Engineer: The target is a Holliday junction DNA helicase RuvB C-terminal domain-containing protein from Hyphomicrobiales, possibly just one domain of it: MDLIRLDRRYLLLIAETFLGGPVGIETIAAALSEPRDAIEDIVEPYLLQQGFIQRTARGRILTEKAWSHLGLAAPASTSIQKRTQLY

The starting binder is a nanobody of 124 residues: QWQLVESGGGLVQAGGSLRLSCTASGRTSSDPTRGWYRQTAGNEREWVAYISLLGIKKYADSVKGRFTISRDNAKNTVYLQMNSLKPEDTAVYYCAASRRVFRNRKSASNYDSWGQGTPVTVSS

Co-folded model of the target and the binder:
Amino acid sequence: MDLIRLDRRYLLLIAETFLGGPVGIETIAAALSEPRDAIEDIVEPYLLQQGFIQRTARGRILTEKAWSHLGLAAPASTSIQKRTQLY
Amino acid sequence: QWQLVESGGGLVQAGGSLRLSCTASGRTSSDPTRGWYRQTAGNEREWVAYISLLGIKKYADSVKGRFTISRDNAKNTVYLQMNSLKPEDTAVYYCAASRRVFRNRKSASNYDSWGQGTPVTVSS
Repeated sequence: MDLIRLDRRYLLLIAETFLGGPVGIETIAAALSEPRDAIEDIVEPYLLQQGFIQRTARGRILTEKAWSHLGLAAPASTSIQKRTQLY
Repeated sequence: QWQLVESGGGLVQAGGSLRLSCTASGRTSSDPTRGWYRQTAGNEREWVAYISLLGIKKYADSVKGRFTISRDNAKNTVYLQMNSLKPEDTAVYYCAASRRVFRNRKSASNYDSWGQGTPVTVSS
């Protein structure tokens, strides 16, 4: 049985759970059950080099290249759609 | 363009079991979330369960402990094992999928691909 590789799990986590980010490194590491330094020092440098993620002041986000690489479409959203629904 | 094909429905006595299958064909890549819904005549589709590519699973309260969702990514197939079936589980069961990531995975309107449905009848 093949397991999902850690770099792919990282990208899928941000895509599926955090809707493409932004999301902080502590949250990512906890959700992957991996030490923060393993994520930051081993996984992220490759993903940054490939142009799949960006580090921003608010955390990590997926790039358009990452969405295309995963074969997924980002959520349809605009700034108006961030407004809180009453229910 | 890809298609979802459900199978495994039928007639079963209360307390029995069925396993539903949903196979995606005509595409080679997986979708992020696959869900099962069910519908009785005159009612809106009711969410039953979903499973993500990461294997995150969620179930409606009415089926927790009785139904198990699983996926086989190599076969592009999602299964719904339905145990301890009750007459109130009688419905047409639909598989749904979407390539677009969305927050509310329980909302039927967020899924853009649907199977034709497989009827399940649970007799008392």

Where do they meet?

Analyst: The target offers a helix bearing Leu12, Leu13 and Glu16, the nearby Leu19 and Trp67, and a loop from Gly71 to Ala76. The binder's CDR2 lies against the helix, while CDR3 follows the loop and CDR1 touches it. Numbering is sequential along each chain, with no antibody scheme. The structures are modeled, so every effect on binding is a prediction, not a measurement.

Engineer: The starting binder is our reference until something beats it. How do you rate serine in place of its Arg99 together with proline in place of Arg100?

Analyst: Most likely harmful, by prediction. In the reference, these CDR3 residues hold the target's loop. Arg99 hydrogen-bonds to the backbone of target Gly71 and Ala73, while Arg100 bonds to the backbone of Ala74 and rests against Ala73, Pro75 and Ala76. The candidate has no reliable placement. Losing the long side chains may loosen that hold, but neither mutation can be blamed individually.

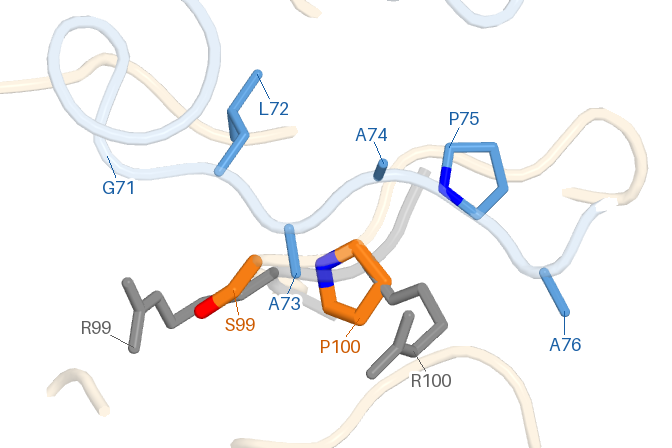
Serine and proline in place of binder Arg99 and Arg100 beside target Gly71 to Ala76, with old side chains gray, new ones orange and target residues blue. Dashes in these pictures mark polar contacts in a single prediction; the text follows the consensus of the predictions, so the two can differ.

Engineer: Would the nanobody bind better or worse with tryptophan in place of Val101?

Analyst: Worse, the prediction suggests. This CDR3 valine nestles against target Trp67, Leu72 and Pro75, and its backbone pairs with that of Ala73. With tryptophan, the modeled complex is too uncertain to read contacts from. My inference is that the large ring cannot fit where valine does without disturbing the backbone pairing.

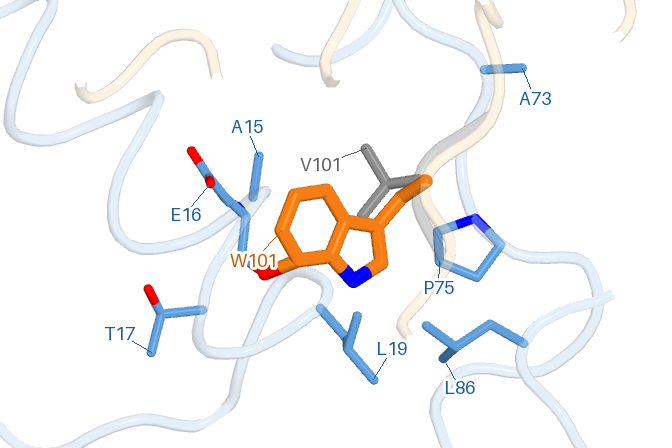
Tryptophan in place of binder Val101, with target residues including Glu16, Leu19, Ala73 and Pro75.

Engineer: If arginine in place of Ser52 and glycine in place of Arg100 were the only differences from the reference, would binding remain the same?

Analyst: No, it is predicted to decrease. The binder's Ser52, in CDR2, hydrogen-bonds to target Glu16, and its Arg100 lies along the target's loop. The candidate settles into no trustworthy arrangement. Arginine might crowd the helix, or glycine might leave CDR3 too flexible, and the paired mutations cannot separate those explanations.

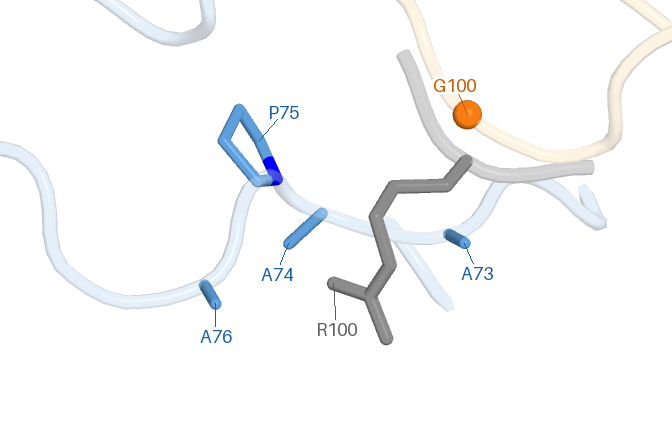
Glycine in place of binder Arg100, beside target Ala73, Ala74, Pro75 and Ala76.

Engineer: I'd welcome your opinion on whether isoleucine in place of Leu53 pushes the binder's affinity up or down.

Analyst: Up, as predicted, and this candidate becomes the reference. Leucine at this CDR2 position leans on target Leu12. Isoleucine instead meets target Glu16 and Leu72, keeping the hydrogen bond from its backbone to Glu16. Elsewhere, binder Ser29 gains hydrogen bonds to target Arg8 and the backbone of His69 and Leu70, while binder Arg105 loses its bond to the Glu16 backbone. Branching nearer the main chain may suit the space between helix and loop.

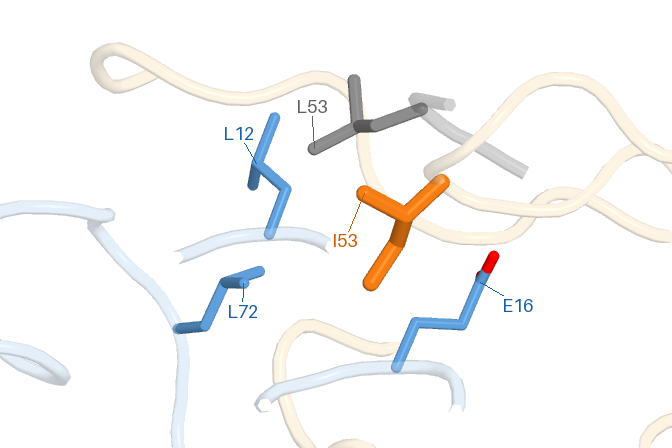
Isoleucine in place of binder Leu53, among target Leu12, Glu16 and Leu72.

Engineer: Rate glutamine in place of the binder's Asn110.

Analyst: Most likely neutral for predicted binding, so the reference stays. Neither amide keeps a lasting contact with the target from this CDR3 position, which may be why a little extra length makes no clear difference.

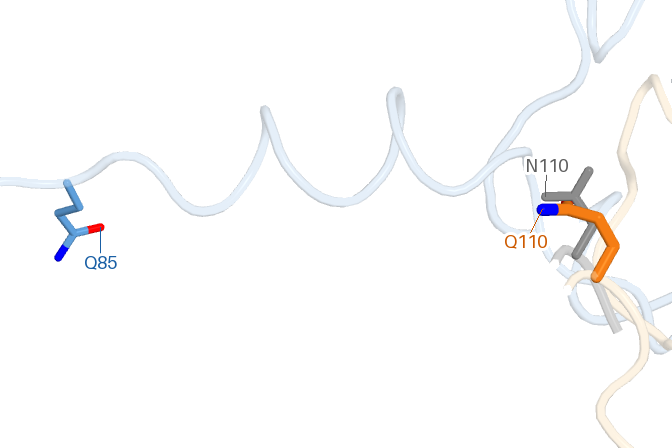
Glutamine in place of binder Asn110, with target Gln85.

Engineer: Is binding better or worse with asparagine in place of the binder's Thr28?

Analyst: Neither, it is expected to be similar. Threonine, in CDR1, sits against target Gly71, whereas asparagine only grazes Leu70 and Gly71. That contact seems to contribute little, and the reference keeps its threonine.

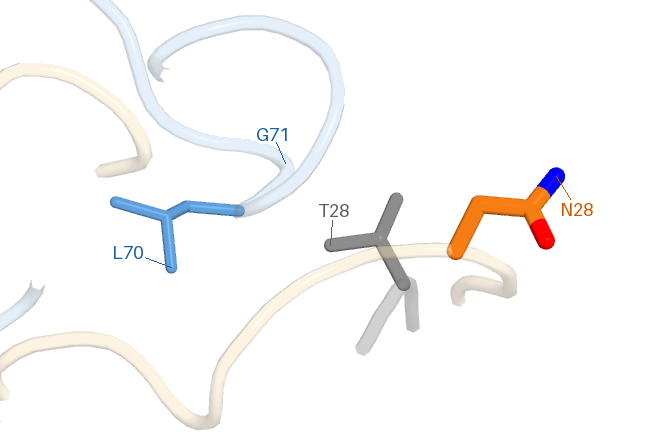
Asparagine in place of binder Thr28, near target Leu70 and Gly71.

Engineer: Suppose lysine in place of Ser52 is the only difference from the reference. Does binding stay the same?

Analyst: No, the predicted binding decreases. Serine's hydrogen bond to target Glu16 gives way to simple packing, with no salt bridge despite the opposite charges. Binder Ile53 gains contact with target Leu12, and binder Arg105 recovers its bond to the Glu16 backbone. However, binder Ser29 loses its bonds to target His69 and Leu70, and binder Leu54 stops resting on Glu16. A long, charged side chain may pay for shedding water here without getting a charge pair in return.

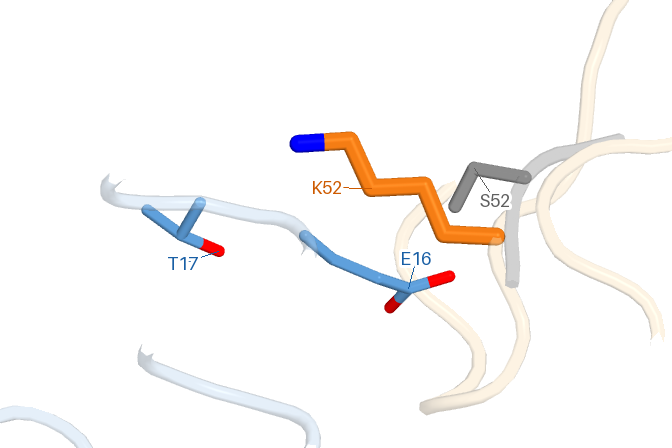
Lysine in place of binder Ser52, beside target Glu16 and Thr17.

Engineer: Does isoleucine in place of that same Ser52 push affinity up or down?

Analyst: Up, by prediction, so the reference now carries Ile52 and Ile53. Isoleucine also trades the hydrogen bond for packing against target Glu16, and the binder shifts on the target. Its Ile53 reaches target Leu12, its Leu54 reaches Arg9, and its Arg105 bonds to the Glu16 backbone again. Binder Ser29 gives up its bonds to target Arg8, His69 and Leu70. Lysine produces several of the same changes, so I infer that the compact, uncharged shape and the new seating make the difference.

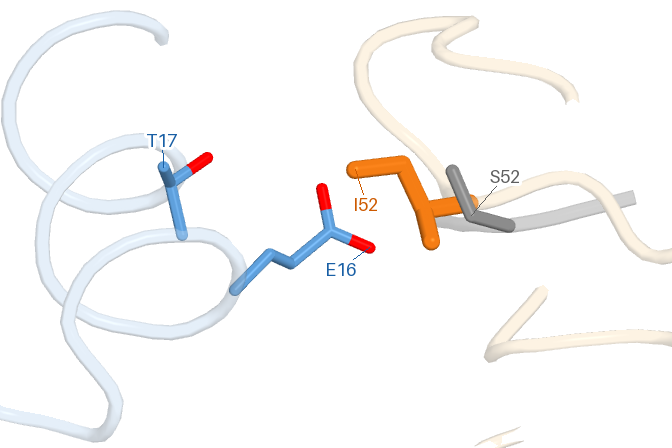
Isoleucine in place of binder Ser52, beside target Glu16 and Thr17.

Engineer: How would you rate leucine in place of the binder's Arg105?

Analyst: Harmful to predicted binding, most likely. The CDR3 arginine hydrogen-bonds to the backbone of target Glu16, while leucine has no side-chain donor and makes no stable contact. The backbone pairing of binder Arg99 with target Ala73 also disappears. In this reference, nothing seems to make up for those losses.

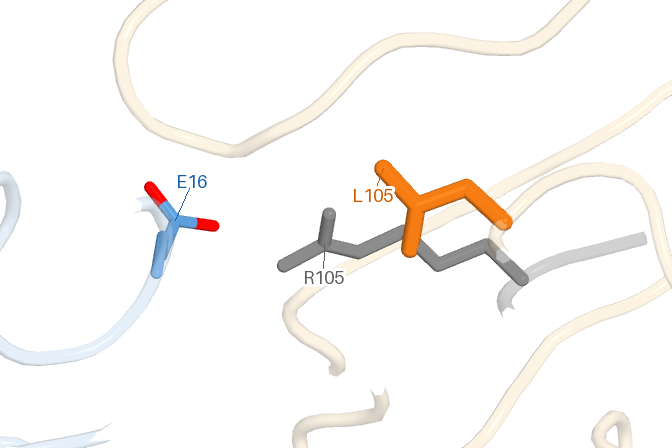
Leucine in place of binder Arg105, with target Glu16.

Engineer: Would the nanobody bind better or worse with isoleucine in place of Thr33?

Analyst: Apparently worse, in the prediction. This CDR1 mutation keeps a branched side chain but removes its hydroxyl. Neither residue engages the target consistently, so the contacts do not explain the decline.

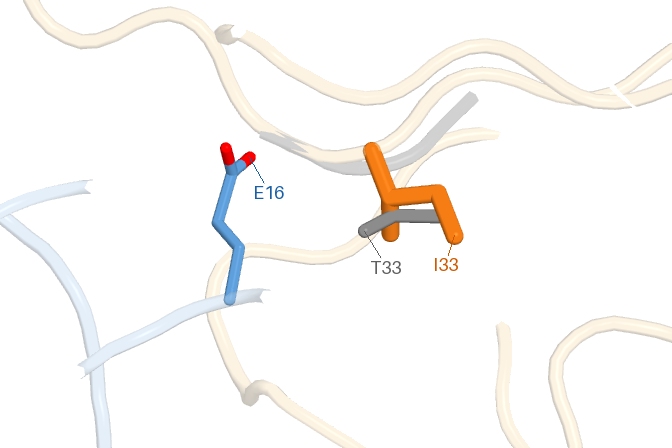
Isoleucine in place of binder Thr33, with target Glu16.

Engineer: With glycine in place of Phe102 as the sole change to the reference, would binding hold steady?

Analyst: No, it is expected to fall. Both residues merely brush target Leu19, so direct contact offers little explanation. The ring may help shape CDR3, or glycine may give the backbone too much freedom next to binder Val101.

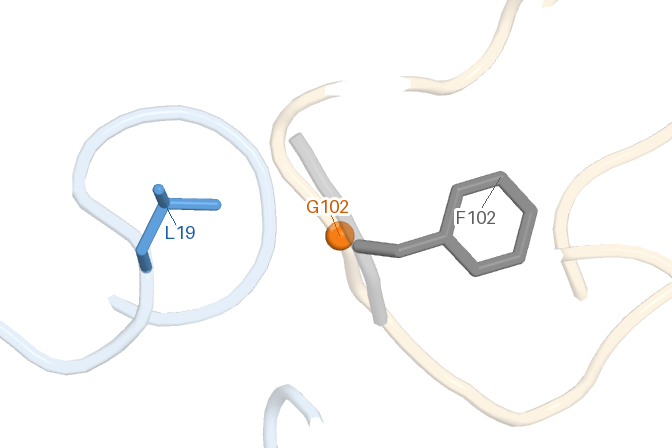
Glycine in place of binder Phe102, near target Leu19.

Engineer: In your opinion, does histidine in place of Arg105 move the binder's affinity up or down?

Analyst: Down, and the predicted drop is large. Arginine's hydrogen bond to the backbone of target Glu16 is lost, and histidine finds no lasting contact instead. It is shorter and usually neutral, so it plausibly cannot do the same job. Leucine loses that bond too, though, so the size of this drop remains unexplained.

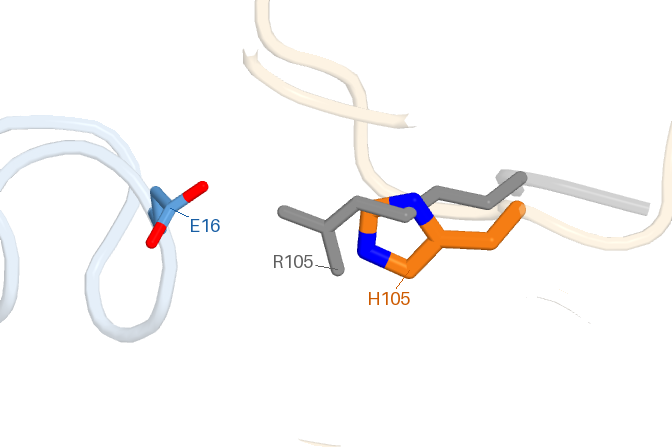
Histidine in place of binder Arg105, with target Glu16.

Engineer: Give me your rating of phenylalanine in place of the binder's Asn110.

Analyst: Probably harmful, going by the prediction. Neither residue stays in touch with the target, so the interface shows no cause. Since glutamine is tolerated in an earlier reference, this part of CDR3 may accommodate a polar amide more easily than a bulky hydrophobic ring.

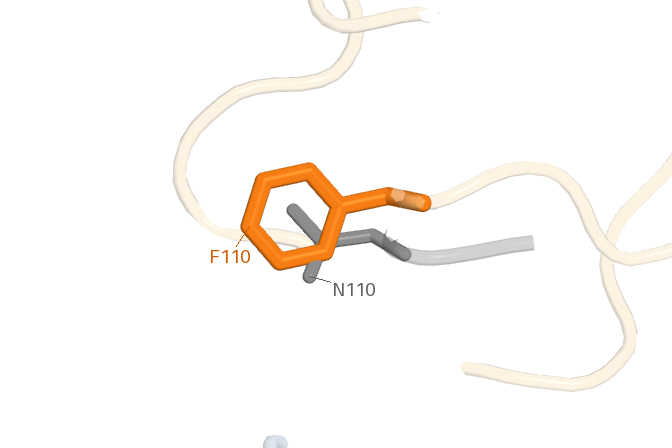
Phenylalanine in place of binder Asn110, with no target residue near enough to be drawn.

Engineer: Would binding be better or worse with valine in place of the binder's Ile53 and aspartate in place of its Leu54?

Analyst: Far worse, according to the prediction. In the reference, Ile53 contacts target Leu12, Glu16 and Leu72, Leu54 covers target Arg9, Leu12 and Leu13, and both backbones hydrogen-bond to Glu16. The candidate cannot be placed with confidence. Valine trims the packing surface, and aspartate would bring a negative charge near leucines and a glutamate. Either mutation, or both, could be responsible.

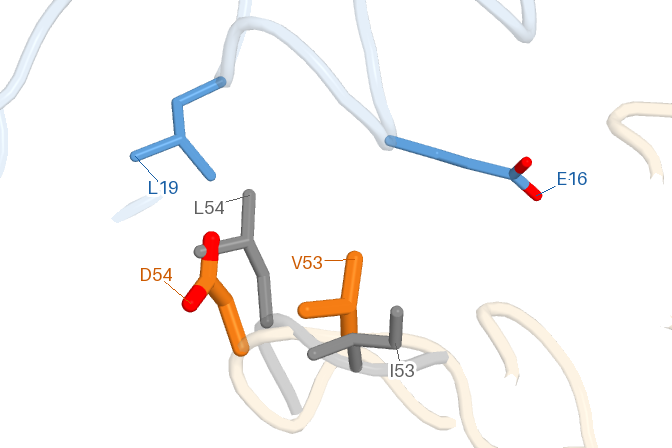
Valine and aspartate in place of binder Ile53 and Leu54, with the old binder laid onto the new pose near target Glu16 and Leu19.

Engineer: If the candidate differs from the reference only by leucine in place of Ser30, is binding unchanged?

Analyst: No, the computed binding weakens. This CDR1 serine hydrogen-bonds to the backbone of target Leu70, while leucine only skims Leu72. Such a glancing hydrophobic contact probably fails to repay the lost bond, even though binder Arg100 adds packing against target Ala74.

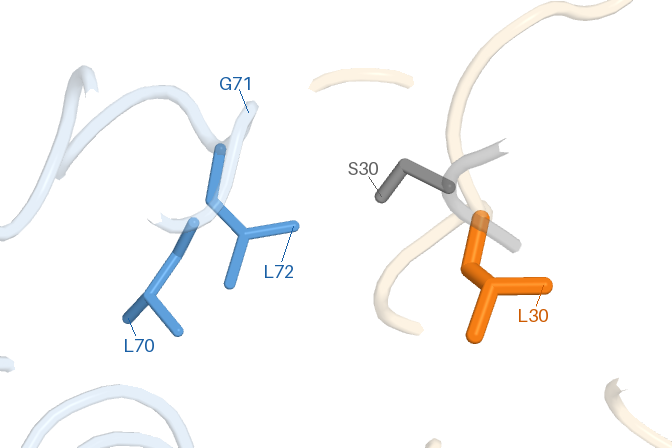
Leucine in place of binder Ser30, beside target Leu70, Gly71 and Leu72.

Engineer: Which way does the binder's affinity go with isoleucine in place of Thr33 and leucine in place of Arg105 together?

Analyst: Up, in the prediction, and both mutations join the reference, although each is unfavorable alone. Position 33 still has no steady contact with the target, and position 105 again loses its bond to the backbone of target Glu16. What is new is a salt bridge from binder Arg34, in CDR1, to Glu16, which neither single mutation produces. I infer that together they alter the surroundings of Arg34 so that it can reach the carboxylate.

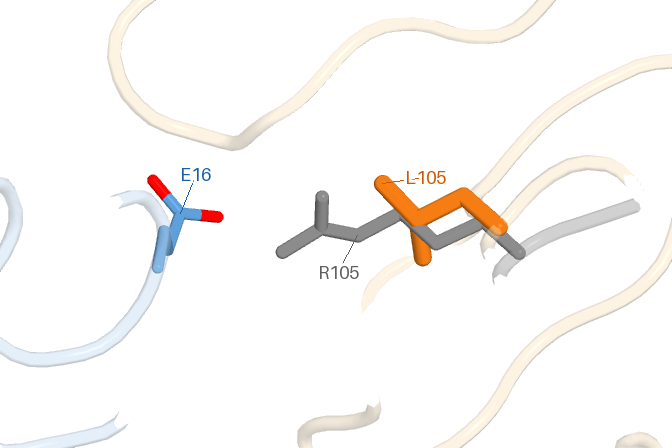
Leucine in place of binder Arg105 in the paired candidate, with target Glu16.

Engineer: Which design is best overall?

Analyst: That last candidate, carrying Ile33, Ile52, Ile53 and Leu105. It is predicted to bind far better than the starting nanobody, and its interface is modeled with confidence. Its sequence is: QWQLVESGGGLVQAGGSLRLSCTASGRTSSDPIRGWYRQTAGNEREWVAYIIILGIKKYADSVKGRFTISRDNAKNTVYLQMNSLKPEDTAVYYCAASRRVFRNLKSASNYDSWGQGTPVTVSS

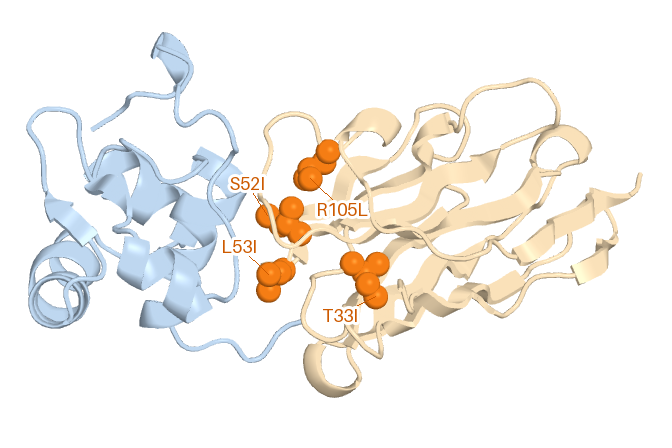
The whole final complex, with the target pale blue, the binder pale orange and the side chains that differ from the start as orange spheres.

Engineer: So what does this target want from a binder?

Analyst: Along the helix, the predictions favor branched hydrophobic side chains in CDR2: isoleucine at 52 and 53 and leucine at 54, together covering target Arg9, Leu12, Leu13 and Glu16 and reaching across to Leu72. Target Glu16 gets its polar partners from the backbone of binder residues 53 and 54 and from binder Arg34. That salt bridge appears with binder Ile33 and Leu105 combined, so they are favored as a pair.

Along the loop, the predictions favor keeping binder Arg99, Arg100 and Val101, which hydrogen-bond to the target's backbone while the small valine fits against target Trp67 and Pro75. Binder Pro32 and Arg103 add packing against target Leu72 and Leu19, respectively.

In the binder, they disfavor lysine at 52, tryptophan at 101, leucine at 30 and especially histidine at 105. Replacing Arg100, or putting valine at 53 and aspartate at 54, also looks unfavorable, though that evidence comes only from paired mutations. They also disfavor glycine at 102 and phenylalanine at 110, so a position with little target contact is not necessarily free to change.